Nanobody substitutions against a DUF2190 domain-containing protein

The target is a DUF2190 domain-containing protein from Geobacteraceae: MRPGNRYNYFIQGAIPRYRFVTPGTVDRSVKVAAGATAPLIGVCHDINLADGERGDIVRDAMPEIEYGGTITRGDLLTADAEGRAIAVVDPAAGTTVYYGAIAEVSGVVGDICPTFLAIGKLIGPAV

The starting nanobody, numbered sequentially rather than by an antibody scheme: DVQLQASGGGSVQAGGSLRLSCVASQNANIFNYAGWYRQVPGSQRERVALIFQDFTDLAGSVEGRFTISRDNAKNSIYLQMNNLKPEDSAVYYCRALYGRFYWGQGTQVTVSS

This is the structural model for those sequences.
């Protein structure tokens, strides 16, 4: 597995290791991504990050992420309510969801697996 | 907006081969996450092949018989289908992710015994 570039951020709320993160409420801050509508910027990799401290976020390459559901290799991944990876479902018309990775291996809830970080948004059909 | 055009379907006897092509209207890295799906009447589309970066994934029912490839210079992906079986008969669709998912028009594959 190839670790990605690490970028230092202010941590808003404790972030468990192996979670997707989203921008926090102030410049250069992050918090755990809480669902598919949270914009994704990277992963809290192998170190738990404490509230109110600074910590490193992996923003590219192939970090490990904890699965929050059943994942098939090749699935496009988004965050569940706790920032774990779940498979993207096609968004409803007029909505947008964010994805952050593509699964390199299949797995089930609780597995910690390598992924290809690929951050973007997936736009549903026009209304 | 992206348009995908799938072609190469047809009728073939069991054991034969076909090669499907999918060409995109844009000259970009549109096939960075892309695949082939098939559908028989009354069923949902099922993914038979996926290509992303350096890896490919084939459905178990076609592994060893089908191969997916990409040619970025021709803005295309391909599905090489060997040792075709009657159960491979379906409408085949290509799909690509570029801001949203885009589908090609279907191309019919019919395999007779």
């Amino acid at each position: 597995m190839r670790p990605g570039n690490r970028y230092n951020y202010f941590i808003q709320g404790a972030i468990p290791r192996y979670r997707f993160v989203t921008p926090g409420t102030v410049d250069r801050s992050v918090k755990v991504a809480a669902g598919a509508t949270a914009p994704l910027i990277g992963v809290c990799h192998d170190i738990n990050l404490a509230d109110g401290e600074r910590g490193d976020i992996v923003r590219d390459a192939m970090p490990e992420i904890e699965y929050g559901g059943t994942i098939t290799r090749g699935d496009l991944l988004t965050a569940d309510a706790e920032g774990r990876a779940i498979a993207v479902v096609d968004p409803a018309a007029g909505t947008t969801v964010y994805y952050g990775a593509i699964a390199e291996v299949s797995g089930v809830v609780g597995d910690i697996c390598p992924t290809f970080l690929a951050i973007g948004k997936l736009i549903g059909p026009a209304v | 907006d992206v348009q995908l055009q799938a072609s190469g379907g047809g009728s073939v006897q069991a054991g034969g081969s076909l090669r499907l092509s999918c060409v995109a209207s844009q000259n970009a890295n549109i096939f960075n996450y892309a695949g082939w799906y098939r559908q028989v009447p009354g069923s949902q589309r099922e993914r038979v092949a996926l290509i992303f970066q350096d890896f490919t994934d084939l459905a178990g029912s076609v592994e060893g018989r089908f191969t997916i490839s990409r040619d970025n210079a021709k803005n295309s992906i391909y599905l090489q289908m060997n040792n075709l079986k009657p159960e491979d008969s379906a409408v085949y669709y290509c799909r690509a992710l570029y801001g949203r998912f885009y589908w090609g028009q279907g191309t019919q594959v019919t395999v007779s015994s």

All structures here are computer models, and every effect on binding is predicted from them rather than measured.

What happens when the nanobody's CDR2 takes the substitution D57F? Result: the mutant is predicted to bind better than the starting design. D57 forms a salt bridge with target R73. Phenylalanine gives up that bridge but still lies against R73 and also reaches target G74 and F116, while nanobody R100 picks up target A126. Covering this patch with a ring seems to be worth more than the charge pair. This mutant becomes the reference, the design to which further substitutions are added and compared.

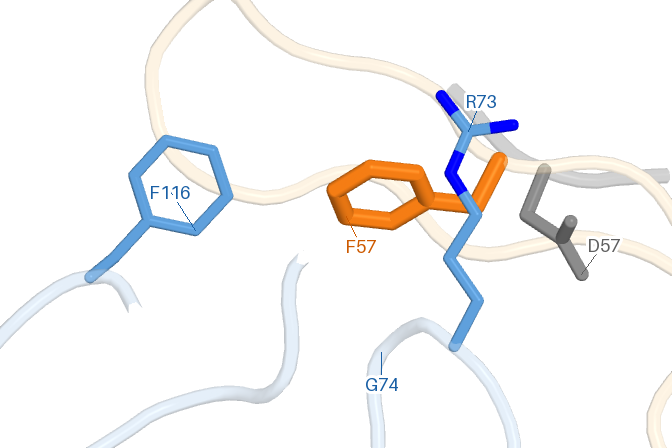
D57F beside target R73, G74 and F116, with the old side chain in gray, the new one in orange and target residues in blue. These views use one predicted model apiece and draw its polar contacts as dashes; some don't hold up in repeat predictions, and the text doesn't count them.

How does F101G, in CDR3, compare? Result: predicted binding is reduced. F101 rests against target D90 and L122, whereas glycine only grazes L122, and nanobody R100 loses target A126. Removing the ring probably leaves a useful piece of surface uncovered.

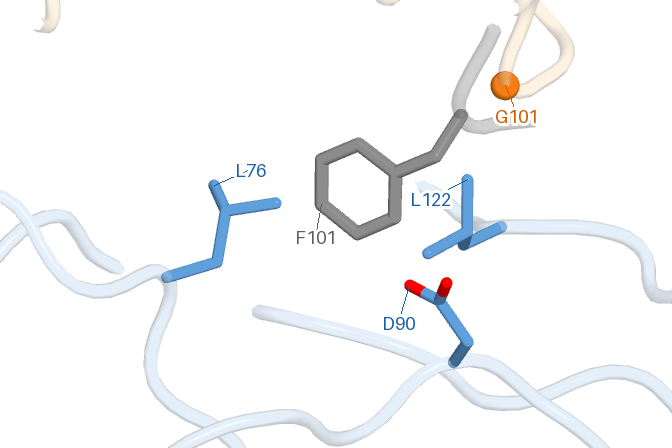
F101G with target L76, D90 and L122.

What about L50F/T56S/R100K, spanning CDR2 and CDR3? Result: this mutant is predicted to bind far worse, and no reliable bound structure emerges. In the reference, L50 sits against target G74, T56 brushes R73, and R100 lies along I123 and A126. Each replacement keeps the broad chemistry of the original, but their individual effects cannot be separated.

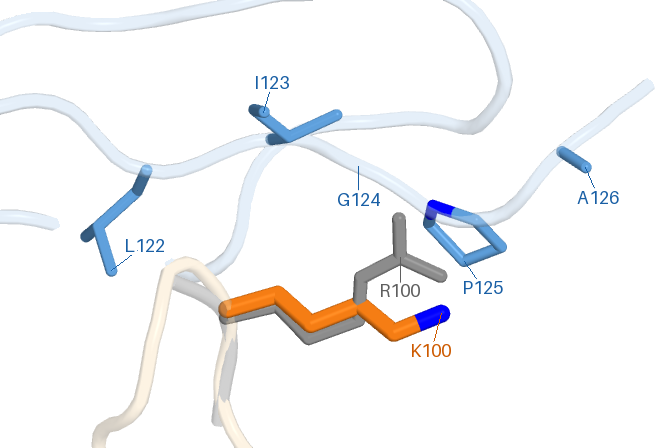
R100K with target L122, I123, G124, P125 and A126.

What does Y33G do in CDR1? Result: it is predicted to be severely damaging. Y33 hydrogen bonds to the backbone of target G74 and L76 and contacts I102. With glycine, the complex cannot be modelled with confidence. Tyrosine offers both a ring and a hydroxyl, and losing the two together plausibly removes an anchor.

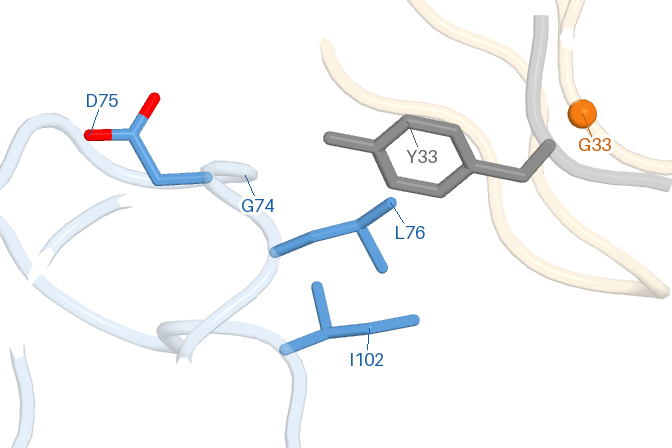
Y33G with target G74, D75, L76 and I102.

How does the nanobody respond to F52L/G99A/F101G? Result: predicted binding is greatly reduced, and its placement on the target becomes uncertain. In the reference, F52 in CDR2 meets target I102 and F116, G99 in CDR3 makes a backbone-to-backbone hydrogen bond with I123, and F101 covers D90 and L122. F101G alone costs less, so at least one of its companions probably adds to the loss.

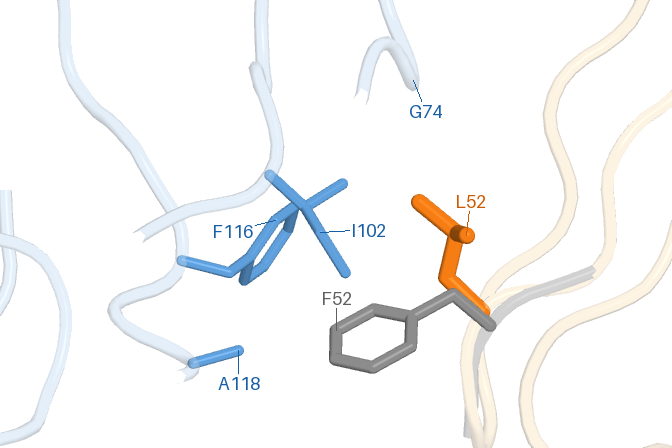
F52L, overlaid on the reference pose, with target G74, I102, F116 and A118.

And G99Y in the nanobody's CDR3? Result: the substitution is predicted to be tolerated, with no clear gain or loss. The hydrogen bond to target I123 survives, as a main-chain bond can when the side chain changes. The ring finds no partner of its own, and nanobody R100 lets go of target A126. The reference keeps its glycine.

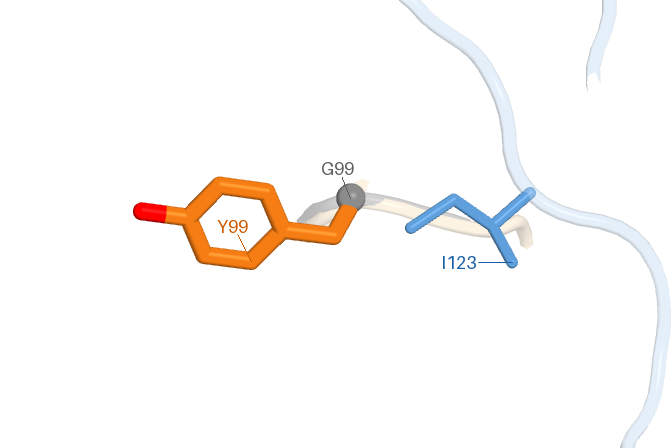
G99Y with target I123.

What follows from F101W? Result: predicted binding is improved. Tryptophan keeps the contacts with target D90 and L122 and adds a hydrogen bond to D90, which its indole NH can donate and phenylalanine cannot. That pairing of a broad ring with a donor probably explains the gain. Nanobody R100 again loses target A126, so that contact appears dispensable. W101 joins F57 in the reference.

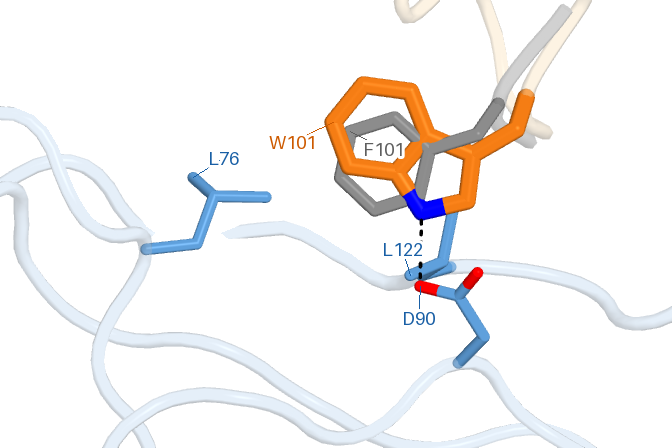
F101W with target L76, D90 and L122.

How does the same side chain fare in CDR2, as F57W? Result: predicted binding is essentially unchanged. The larger ring keeps target R73 and gains T72 but leaves G74 and F116. Meanwhile nanobody F52 reaches target G74, and the backbone of nanobody T56 hydrogen bonds to target R73. The gains and losses seem to cancel, and F57 stays.

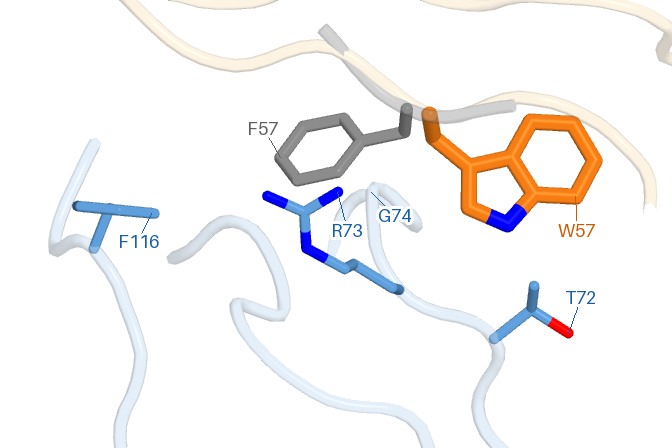
F57W with target T72, R73, G74 and F116.

What happens with F52H/F57Y/G99D? Result: the mutant is predicted to bind worse. H52 still meets target I102 and F116, and D99 retains the backbone bond to I123. Y57 keeps R73 and G74 but loses F116, which nanobody Q53 now touches. More polar rings may suit this hydrophobic patch less well, though no single substitution can be blamed.

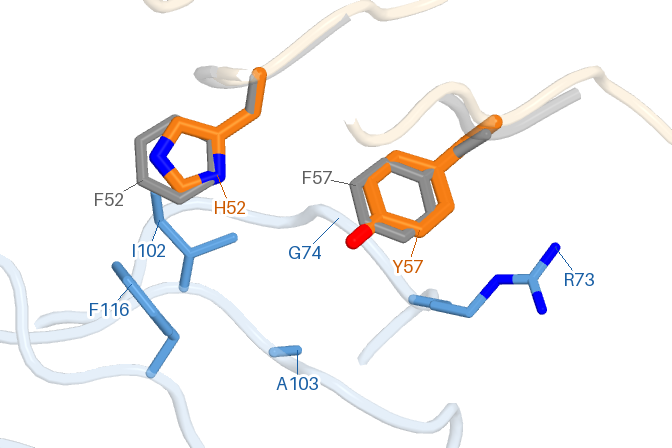
F57Y and F52H with target R73, G74, I102, A103 and F116.

What is the effect of R100Y in CDR3? Result: it is predicted to be damaging. Arginine lies against target I123, and tyrosine keeps that contact while adding G124. The contacts do not explain the loss, which shows that touching more of the target need not help.

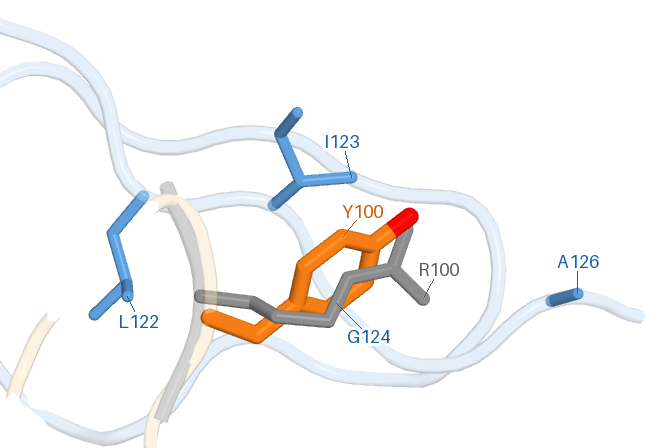
R100Y with target L122, I123, G124 and A126.

How does F52M compare with the reference? Result: predicted binding is reduced. Methionine reaches the same target residues as phenylalanine, I102 and F116. It is hydrophobic too, but slender and flexible, so a flat, rigid ring probably fits this surface better. The same preference could contribute to the outcomes of the mutants containing L52 and H52.

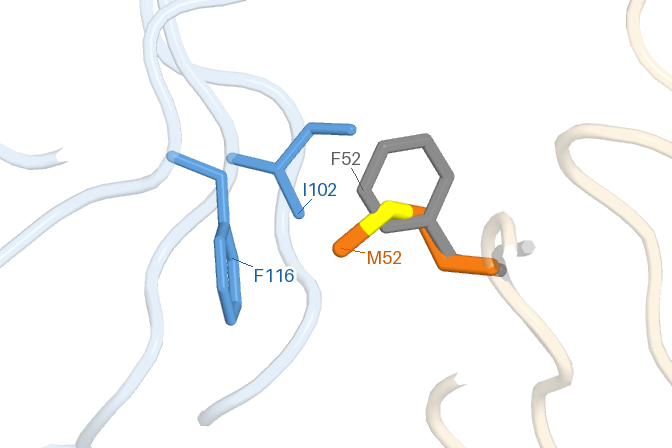
F52M with target I102 and F116.

What does R95N do at the base of CDR3? Result: the mutant is predicted to bind worse. R95 forms a salt bridge with target D90, while the shorter, neutral asparagine makes no lasting contact with the target. D90 apparently favors a positive partner in addition to its hydrogen bond with nanobody W101.

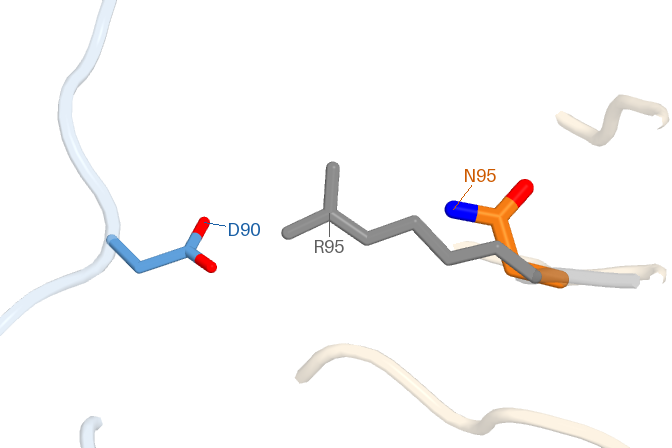
R95N with target D90.

What about L50Y in CDR2? Result: predicted binding is sharply reduced, and the model settles on no convincing complex. L50 sits against target G74, which has no side chain, so the leucine is close to the target's backbone. There may be too little room for an aromatic ring, a reading that also fits the earlier mutant containing L50F.

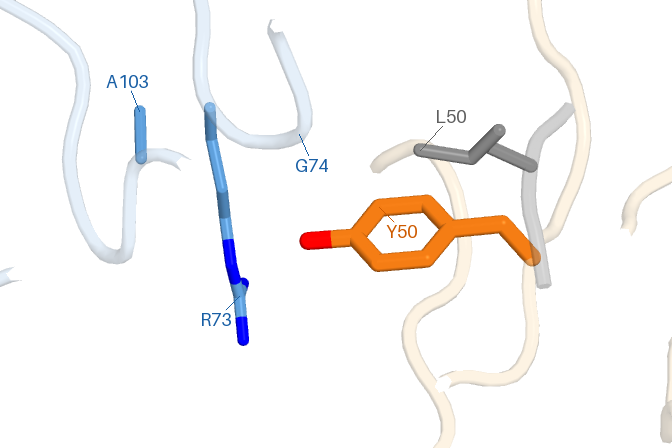
L50Y with target R73, G74 and A103.

What happens when all three CDRs change, in Y33W/F55V/L97P? Result: the combination is predicted to be highly damaging, with no dependable binding geometry. In the reference, Y33 bonds to the backbone of target G74 and contacts L76 and I102. F55 meets target F116, and L97 touches target L76, Y99 and L122. Tryptophan might crowd its site and proline might distort CDR3, but neither is tested alone.

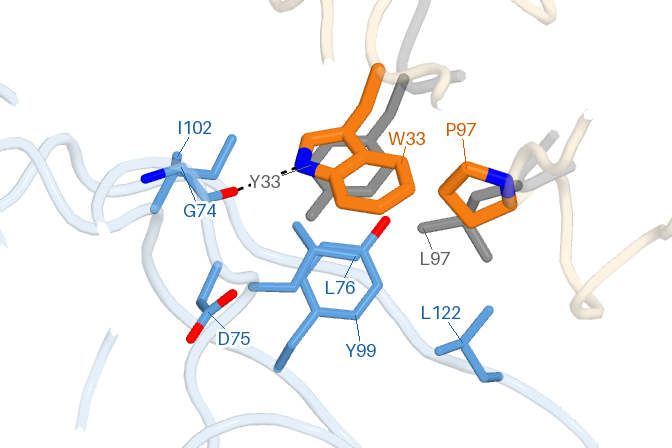
Y33W and L97P with target G74, D75, L76, Y99, I102 and L122.

How does F55R fare in CDR2? Result: it is predicted to be advantageous. The ring's contact with target F116 gives way to a salt bridge with target E104, and nanobody Y33 regains its hydrogen bond to the backbone of target L76. Arginine's length and positive charge probably let it use an acidic neighbor that phenylalanine cannot. R55 is carried into the reference.

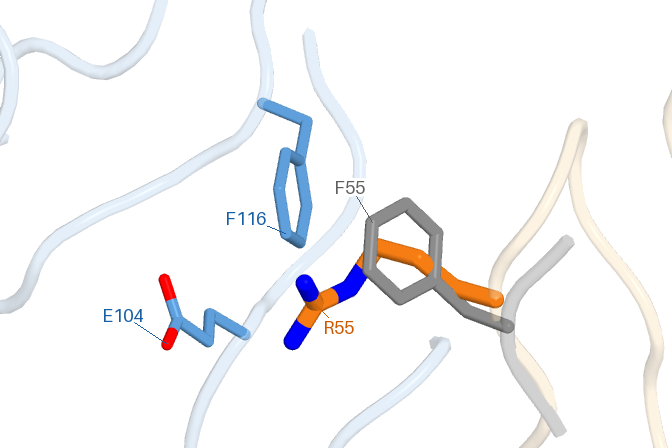
F55R with target E104 and F116.

What do three CDR3 tyrosines, L97Y/R100Y/W101Y, produce? Result: the mutant is predicted to bind much worse, and its position on the target is unresolved. In the reference, L97 contacts target Y99 and L122, R100 contacts I123, and W101 covers D90 and L122 while hydrogen bonding to D90. R100Y alone carries a smaller predicted penalty, so disturbing position 97, position 101 or both probably deepens it.

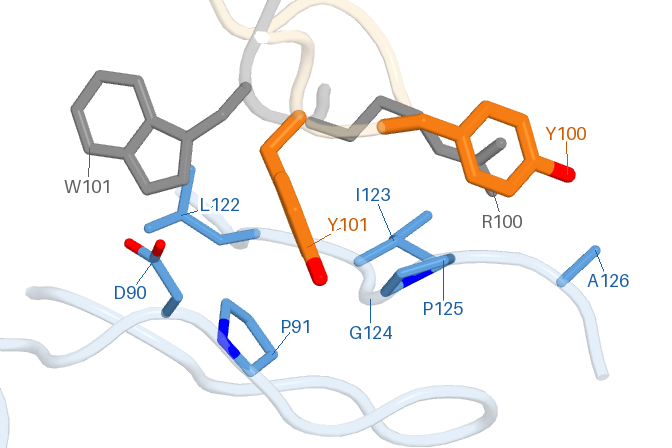
W101Y and R100Y with target D90, P91, L122, I123, G124, P125 and A126.

What about A34V/Q53L/G99D, with one substitution in each CDR? Result: this mutant is predicted to bind better. Position 34 makes no persistent target contact before or after. L53 meets target F116, which Q53 does not in the reference, and D99 preserves the backbone bond to I123. Nanobody F52 gains target L76 and Y99, and F57 gains I102, while Y33 loses I102 and its bonds to the G74 and L76 backbone. Broader hydrophobic contact from CDR2 may outweigh those losses, but credit cannot go to any one substitution. All three enter the reference.

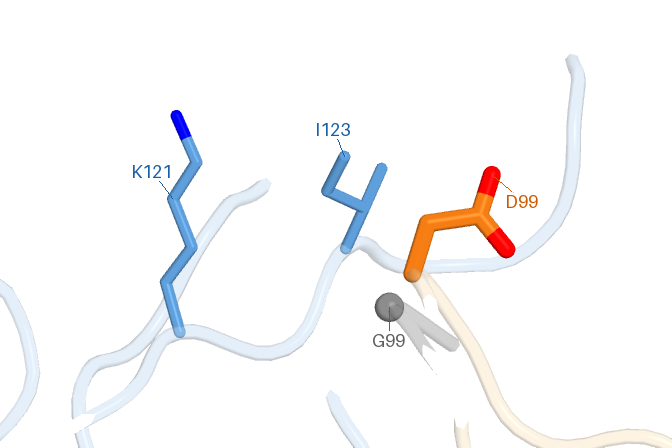
G99D with target K121 and I123.

What is the effect of F31S in CDR1? Result: predicted binding is reduced. Neither side chain holds a contact with the target, yet the interface shifts. Nanobody Y33 recovers target I102 and its bond to the G74 backbone, and L97 gains target L76. F52 loses target L76 and Y99, and F57 loses I102. F31 may act indirectly by supporting the loops, and it is retained.

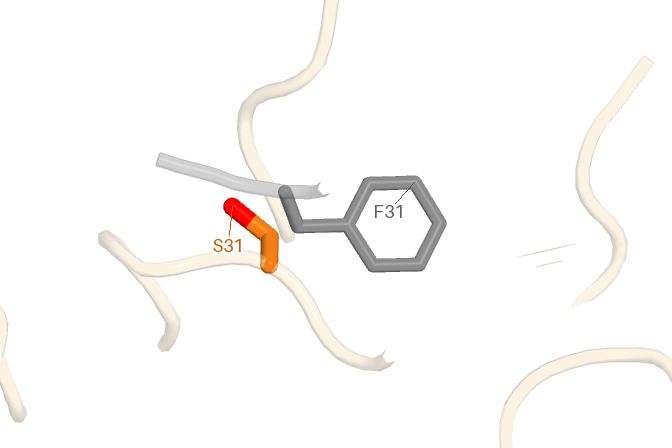
F31S, with no target residue near enough to be drawn.

The best design overall carries A34V/Q53L/F55R/D57F/G99D/F101W. It is predicted to bind far better than the starting nanobody, and its interface is modelled with confidence.

Its sequence is: DVQLQASGGGSVQAGGSLRLSCVASQNANIFNYVGWYRQVPGSQRERVALIFLDRTFLAGSVEGRFTISRDNAKNSIYLQMNNLKPEDSAVYYCRALYDRWYWGQGTQVTVSS

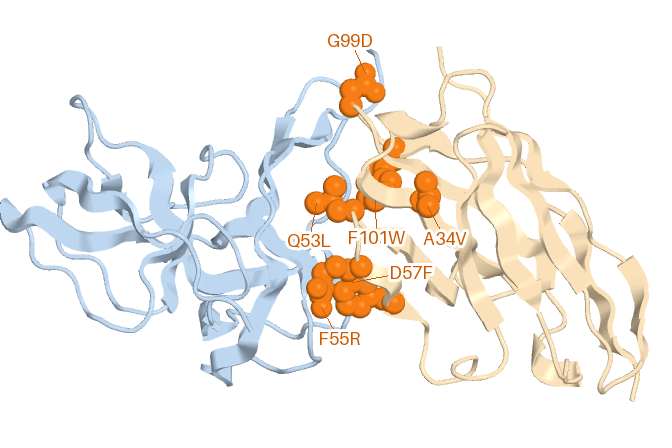
The whole final complex, with the target in pale blue, the nanobody in pale orange and the side chains that differ from the start as orange spheres.

So what does this target want from a binder? The predictions favor hydrophobic cover over target L76, Y99, I102 and F116. Nanobody F52 reaches all four and does better as phenylalanine than as methionine. Beside it, position 57 favors phenylalanine or tryptophan over aspartate against target R73, and L53 touches target F116, although its own contribution is not isolated. Tyrosine is favored at 33 and leucine at 50, against target L76 and G74 respectively.

Around that patch, the predictions favor matched polar partners: arginine at nanobody 55 for target E104, and arginine at 95 with tryptophan at 101 for target D90. In the final model, framework R47 and E63 also form salt bridges with target D75 and R73, though neither is varied. CDR3 meets target Y99 through L97 and follows the L122 to G124 stretch through positions 99 to 101. Position 99 bonds through its backbone and accepts quite different side chains, while position 100 favors arginine over tyrosine.

The predictions weigh most heavily against stripping the side chain from nanobody Y33 or putting tyrosine at 50. They also discourage glycine at 101, giving up the R95 salt bridge, and exchanging F31 for serine, even though that residue makes no lasting contact with the target.